Shaping a Minibinder for the Sakacin G Immunity Protein

Let's begin with the surface the binder covers. It belongs to the Sakacin G immunity protein from Lactobacillales, and it is a patch of helices and loops where exposed hydrophobic side chains lie among charged and polar ones. Our binder is a helical protein of 91 residues. Every complex we will discuss is a computed model, and every outcome a prediction rather than a measurement.

Here is the target: MANKDNIKTESKNNIEALLHLLEKRPVKSSELLDIIDVLSQVYSKIDIAKNPEALINRLVQYIRSVGIKGRLHFPKNEERLIIDLGSIGQKAGLNGLYMADFSDKSQFYTMSEHIPKH

And here is the starting binder: SEEELIYKLADKYLEKNGLDPKSKLYKVVKKLVILVILKGPKIQQKEVYELAVKYLKEEGLEELIDDYIGFIMNLIYYTAQQAMNEFAAQQ

Modelled complex:
């Protein structure tokens, strides 16, 4: 109980900090906007996630794959937040490790939700 | 062998991702891609980051750390994801 609450709280704190930094960037590529959308979506869903570690694992994999596709540079302060999220996500073990497309934005949305496009 | 396939896949995707096989950066990134693949969840991203900093310094590439370490981390993990994904598909 307390460990799951700590994981969710720690994840939300890291996501919020990363969002704050990314949203301040004066120029945002479509890849960066996609990452911002997914961070916001995970932030809103993590309290009700059955496996929050697996959700965070997929989030970090998404950031890494979309980050390289968009040639995004994460300075040390942003990278530290991604690493901290990665530590949480690695507690999921093998969940989400083998996916056909780690950069598929739709994995974070239900069938009834609208996926923002950029 | 399975290990030979992993090394071949690492080379394949490093080159696809734009690294020059003759470069010092290629040498650093390849070591870390292989480590991530072989260790899987047993190696934390913080440990990979610390090794990346160490290996960049050893190769005389420390000027890349301040501005490019996040890009290098993305490259390591994306290449490892690509390689592991294809390796699993061939099993």
């Amino acid at each position: 109980m307390a460990n799951k609450d700590n994981i969710k709280t720690e994840s939300k704190n890291n996501i919020e900090a990363l969002l704050h930094l990314l949203e301040k960037r004066p120029v945002k590529s479509s890849e960066l906007l996609d990452i911002i959308d997914v961070l916001s979506q995970v932030y809103s869903k993590i309290d009700i996630a059955k496996n929050p570690e697996a959700l965070i694992n997929r989030l970090v994999q998404y950031i890494r794959s979309v980050g390289i596709k968009g040639r995004l540079h994460f300075p040390k302060n942003e990278e530290r937040l991604i690493i901290d999220l990665g530590s949480i996500g690695q507690k999921a073990g093998l969940n989400g490790l083998y996916m056909a497309d780690f950069s598929d934005k739709s994995q974070f949305y239900t069938m009834s939700e609208h996926i923002p496009k950029h | 062998s399975e290990e030979e396939l992993i090394y071949k896949l690492a080379d394949k995707y490093l080159e696809k991702n734009g690294l020059d096989p003759k470069s010092k950066l290629y040498k650093v990134v390849k070591k870390l891609v292989i480590l991530v693949i072989l260790k899987g969840p047993k190696i934390q991203q913080k440990e990979v980051y610390e090794l990346a900093v160490k290996y960049l310094k050893e190769e005389g590439l420390e000027e890349l750390i301040d501005d490019y370490i996040g890009f290098i981390m993305n490259l390591i993990y994306y290449t490892a994801q690509q390689a592991m994904n294809e390796f699993a598909a061939q099993q």

The binder's fourth helix supplies most of the initial interface, lying against target R64, I68 and the loop around H73. Its third helix and the preceding loop reach target E79, I83 and Q90. Each variant is built on the best design so far and compared with it, and substitutions carry forward only when they improve on it.

With I65W/F71I/N74Q in place, predicted binding falls sharply. All three sit in the fourth helix, where binder I65 grazes target K76, F71 rests against target I68, R71 and H73, and N74 hydrogen-bonds to target R64. Afterward, no reliable bound arrangement emerges. Losing a flat ring and lengthening an amide could each spoil a close fit, but we cannot separate their effects.

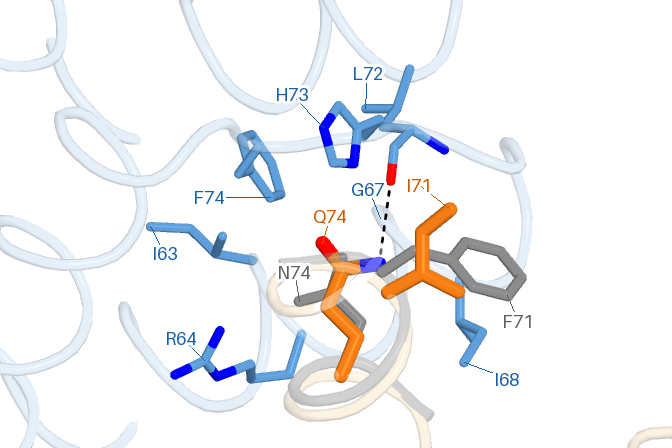
Binder N74Q and F71I beside target R64, I68 and H73, with old side chains gray, new ones orange and target residues blue. The close-ups each come from a single predicted structure, whose polar contacts are dashed; the description keeps to bonds found in a majority of the models.

According to the prediction, the Q45V/I69L/L75Y variant binds far worse than the starting design. Binder Q45, in the third helix, originally hydrogen-bonds to target R64, while I69 brushes target K76 and L75 leans on target I68. The new complex is too uncertain to read. Valine has no polar group and tyrosine needs more room than leucine, so either may contribute.

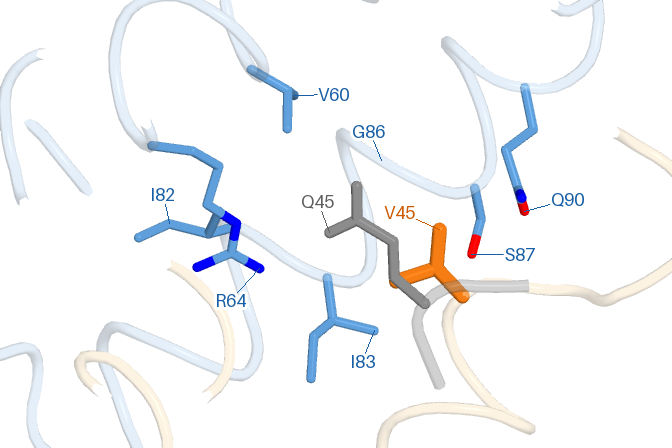
Binder Q45V near target R64, I83 and Q90.

On this prediction, D66F/D67N would make binding weaker. Binder D66 forms a salt bridge with target K76, which the phenylalanine only skims. Position 67 stays in marginal contact with target H73. Removing negative charge beside a lysine is a plausible cause.

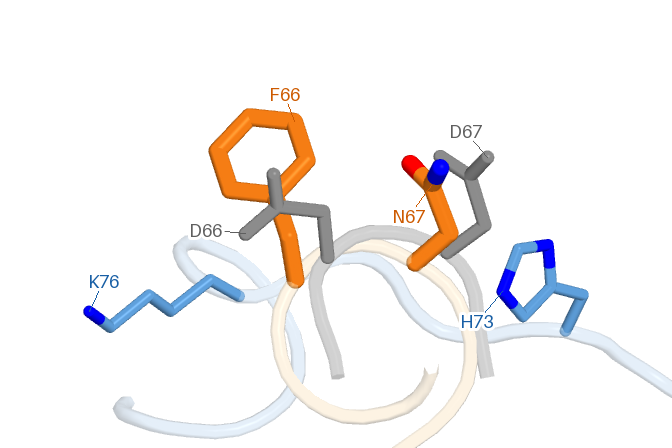
Binder D66F and D67N with target H73 and K76.

The computed effect of K46F/I69Q on binding is detrimental. Binder position 46, in the third helix, hardly reaches target I83 with either side chain, and position 69 loses its light touch on target K76. Such faint contacts do little to explain the decline.

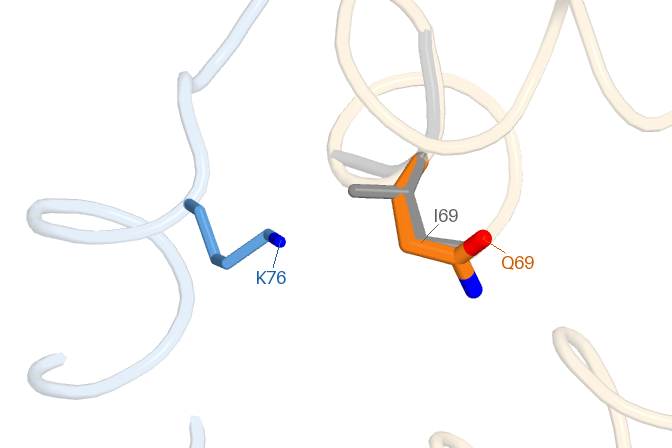
Binder I69Q beside target K76.

With Q44F/L75I/Q81N in place, modelled binding drops steeply. Beforehand, binder loop residue Q44 grazes target Q90, L75 meets target I68, and Q81 lies against target Q61 and F102. The variant cannot be placed with confidence. Two of these substitutions look conservative, yet moving a branch or shortening a side chain may be enough to loosen packing.

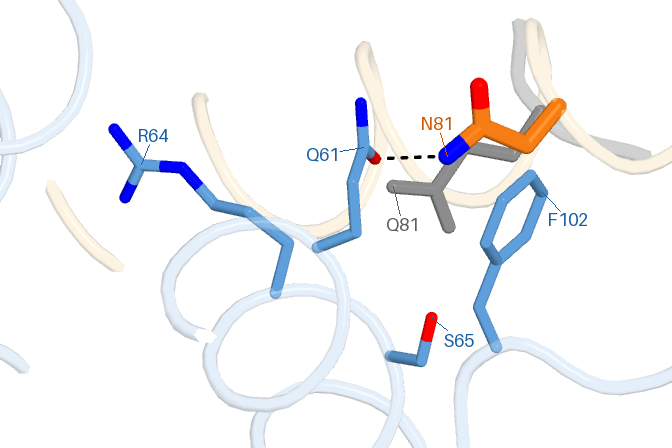
Binder Q81N near target Q61 and F102.

The Q45D/Q82K variant is predicted to bind better than the starting design. Binder D45 gives up glutamine's contacts with target R64 and I83, keeps the backbone hydrogen bond to target Q90, and adds a further bond to that residue. A short carboxylate is a reasonable partner for glutamine's amide. Binder position 82 has no lasting contact before or after.

Elsewhere, binder P41 now meets target L97, and binder N74 gains packing against target G67 and a hydrogen bond to the backbone of target L72. The interface may be settling differently, though neither substitution is tested alone. Both carry forward into the new best design so far.

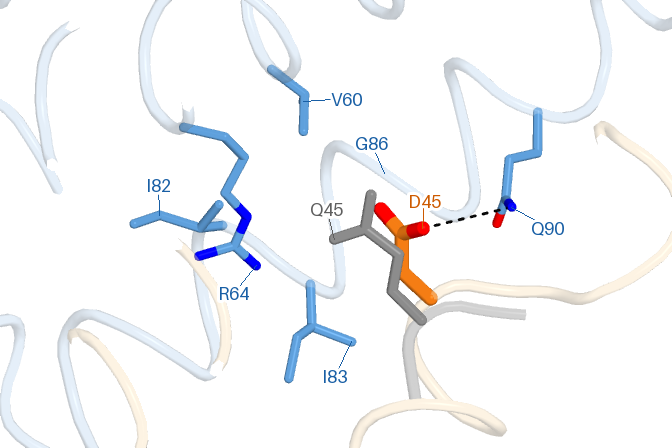
Binder Q45D among target R64, I83 and Q90.

On this prediction, I69G/Y77M would weaken binding. Binder M77 still lies against target R64, as the tyrosine does, but G69 loses touch with target K76. Despite new packing by binder M73 and N85, the losses include the salt bridge from binder D66 to target K76 and the bond from binder Q81 to the backbone of target Q61. Glycine's flexibility may unsettle the fourth helix.

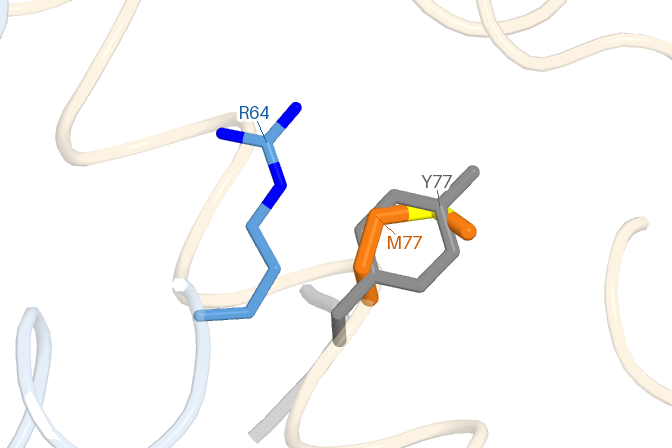
Binder Y77M beside target R64.

The predicted effect of I43T/F71Y/L75R is strongly unfavorable. Binder loop position 43 loses its backbone hydrogen bond to target Q90. Binder Y71 and R75 keep their predecessors' partners, including target I68, but hydrogen bonds to the target backbone at L72 and Q61 disappear. A hydroxyl and a charged group may be poor company for that isoleucine, even when contact persists.

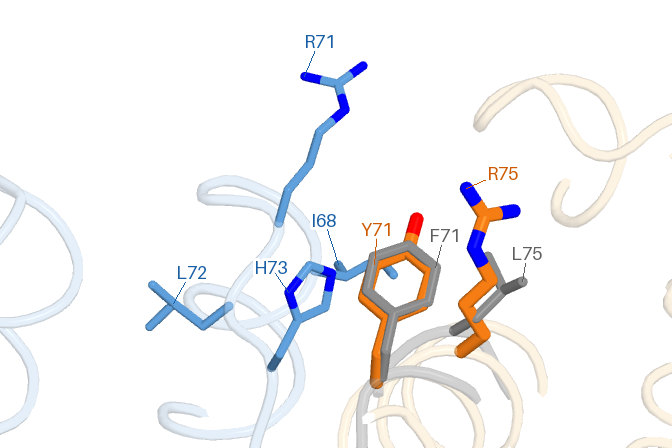
Binder F71Y and L75R with target I68, R71 and H73.

With Y68F/I69V/F71I in place, expected binding falls a long way. In the best design so far, binder Y68 and F71 both lean on target H73, with binder I69 close to target K76. Each substitution trims a side chain, and no dependable complex results. Perhaps too little surface remains to cover the target's loop.

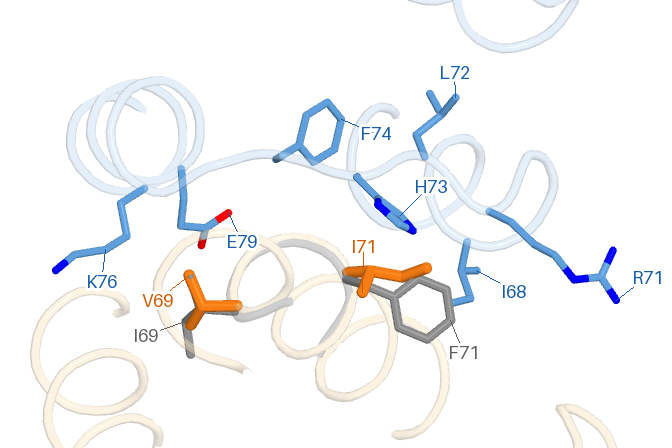
Binder F71I and I69V near target I68, H73 and K76.

According to the prediction, D66E/N74V binds far worse than the best design so far. Binder N74 nestles among target R64, G67, I68 and F74, hydrogen-bonding to R64 and the backbone of L72. Valine's side chain can make neither bond, and glutamate at binder 66 lengthens the acid paired with target K76. With no trustworthy model of the complex, both remain suspects.

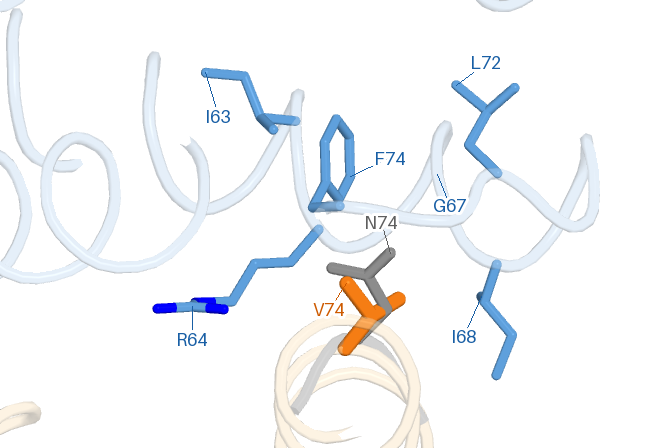
Binder N74V among target R64, G67, I68 and L72.

By the same calculation, Y49L/N74Y would make binding much weaker. Binder Y49, in the third helix, normally covers target E79 and I83. The variant removes that ring and puts one into the close quarters around binder 74. Crowding is a reasonable guess, although the new contacts cannot be established.

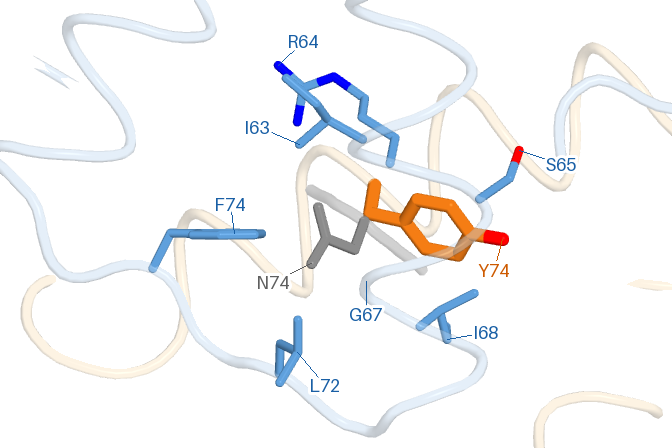
Binder N74Y among target R64, G67, I68 and F74.

The modelled effect of E2K/N17Q on binding is roughly neutral. Both lie in the binder's first helix. Position 2 makes no stable contact with either charge, and Q17 preserves asparagine's hydrogen bonds to target R71. This site apparently accepts either amide, and the best design so far stays as it is.

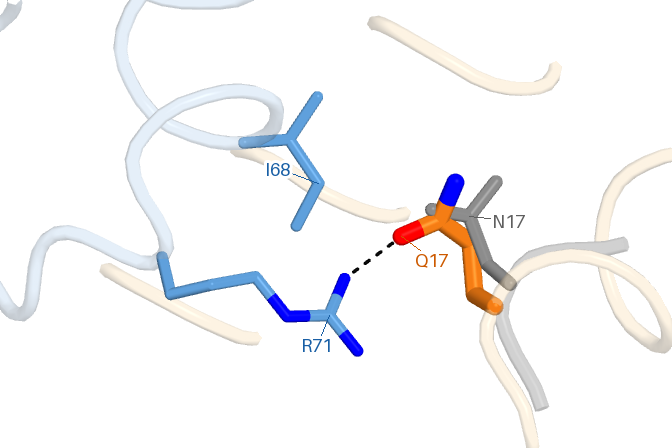
Binder N17Q near target I68 and R71.

With G70D/F71K in place, predicted binding plunges. Binder G70 makes a backbone-to-backbone hydrogen bond with target F74, a close approach probably helped by having no side chain. Aspartate adds bulk and charge there, while lysine replaces the ring lying on target I68. Either could explain why no convincing complex emerges.

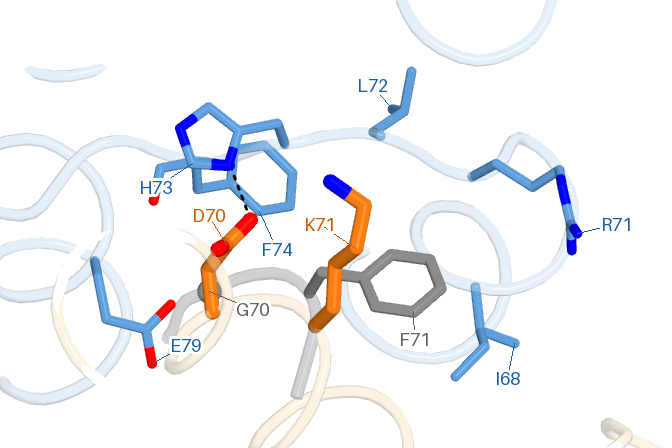
Binder G70D and F71K beside target I68, H73 and F74.

The I43F/F71M/Y78E variant is computed to bind far worse than the best design so far. Binder F43 retains the backbone bond to target Q90. M71 still reaches target R71 and H73 but no longer I68, while binder E78 keeps target I68 and loses S65. Hydrogen bonds to the target backbone at L72 and Q61 also go, despite gains at Q90 and K76. Thinner coverage of target I68 may be part of the cost.

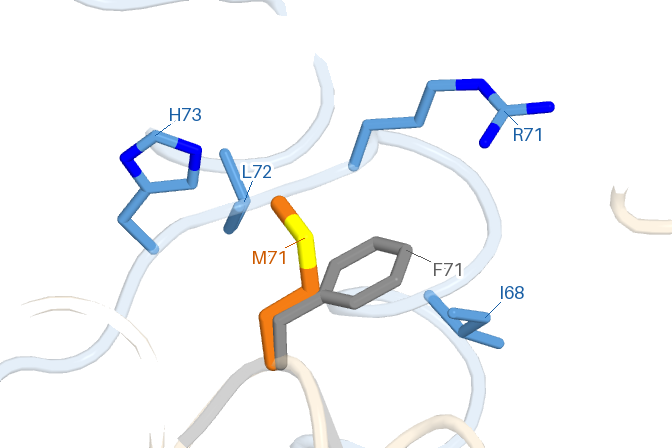
Binder F71M with target I68, R71 and H73.

On this prediction, D66E/N74D/L75F would leave binding far weaker. The original residues engage target K76, R64 and I68, and their replacements yield no reliable arrangement. Aspartate might look attractive beside an arginine, but its side chain cannot donate a hydrogen bond as asparagine's does, and burying its charge may be costly. Phenylalanine could also crowd target I68.

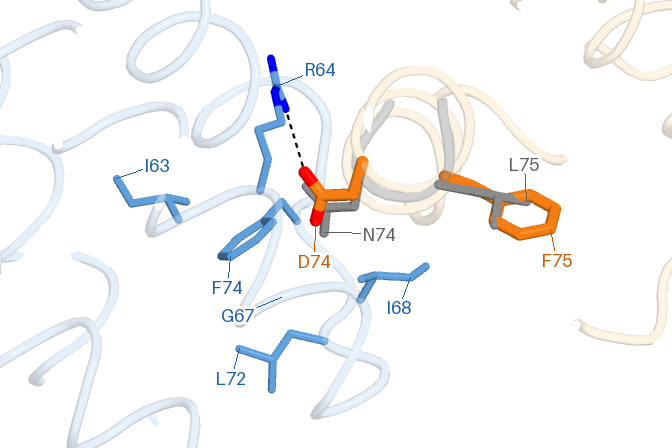
Binder N74D and L75F near target R64, I68 and L72.

The predicted effect of N74S/Y77L/N85Q on binding is favorable. Binder S74 has fewer partners than asparagine, yet keeps the hydrogen bond to target R64 and the packing against R64 and I68. Being small, polar and uncharged may let serine fit where the other replacements seem not to. Binder L77 takes over tyrosine's place against target R64, and Q85 preserves the bond to the backbone of target M99.

Binder Q44 also settles against target Q90, and D66 gains a backbone bond with target K76, while the contact with target L97 and the bond to Q61 are lost. All three substitutions carry forward, with the credit shared.

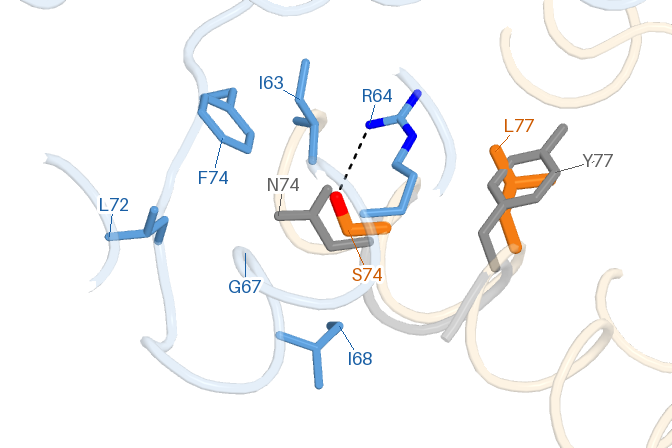
Binder N74S and Y77L beside target R64 and I68.

With D67E/Y78E in place, computed binding rises. Binder position 67 still only brushes target H73, F74 and P75. Binder E78 maintains tyrosine's packing against target S65 and I68 and adds a hydrogen bond to S65, whose hydroxyl suits a carboxylate. Recall that Y78E also appears in a much poorer variant, without that bond, so its value may depend on the surrounding substitutions. Here both changes are kept.

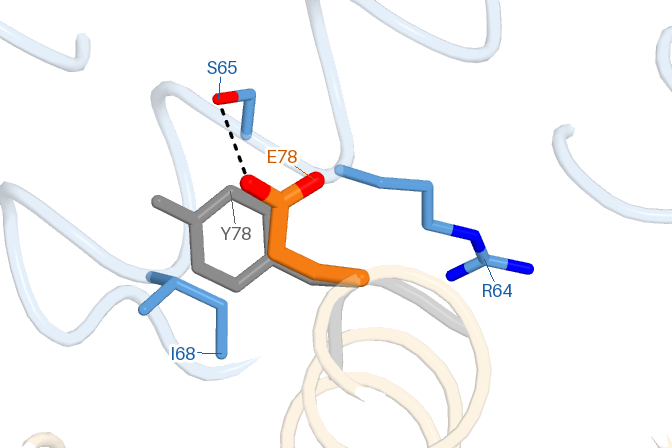
Binder Y78E with target R64, S65 and I68.

That gives us the best design overall, Q45D/D67E/N74S/Y77L/Y78E/Q82K/N85Q. It is predicted to bind far better than the start, with a confidently modelled interface.

Its sequence is: SEEELIYKLADKYLEKNGLDPKSKLYKVVKKLVILVILKGPKIQDKEVYELAVKYLKEEGLEELIDEYIGFIMSLILETAQKAMQEFAAQQ

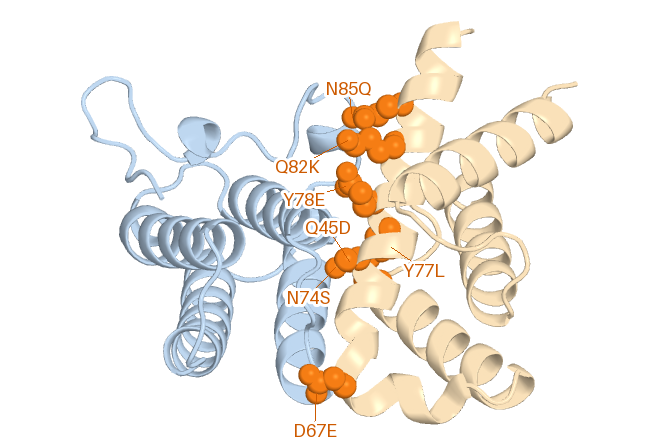
The whole final complex, with the target pale blue, the binder pale orange and side chains that differ from the start as orange spheres.

So what does this target want? Remembering that substitutions always come in groups here, the predictions favor a fourth helix that covers target I68 with binder F71 and L75, and approaches the target backbone through G70. They favor a small, neutral hydrogen-bonding residue at binder 74 and leucine at 77, both against target R64. Around that center, they favor acids at binder 45 and 78 for target Q90 and S65, and an amide at 85 for the backbone of target M99. Binder Y49, D66, Y68, I69 and Q81 stay as they begin.

The predictions argue against bulky, branched or charged residues at binder 74, and against disturbing the close fit beside it. Every variant that replaces binder G70, F71 or L75 is expected to bind far worse, even when the replacement looks chemically similar.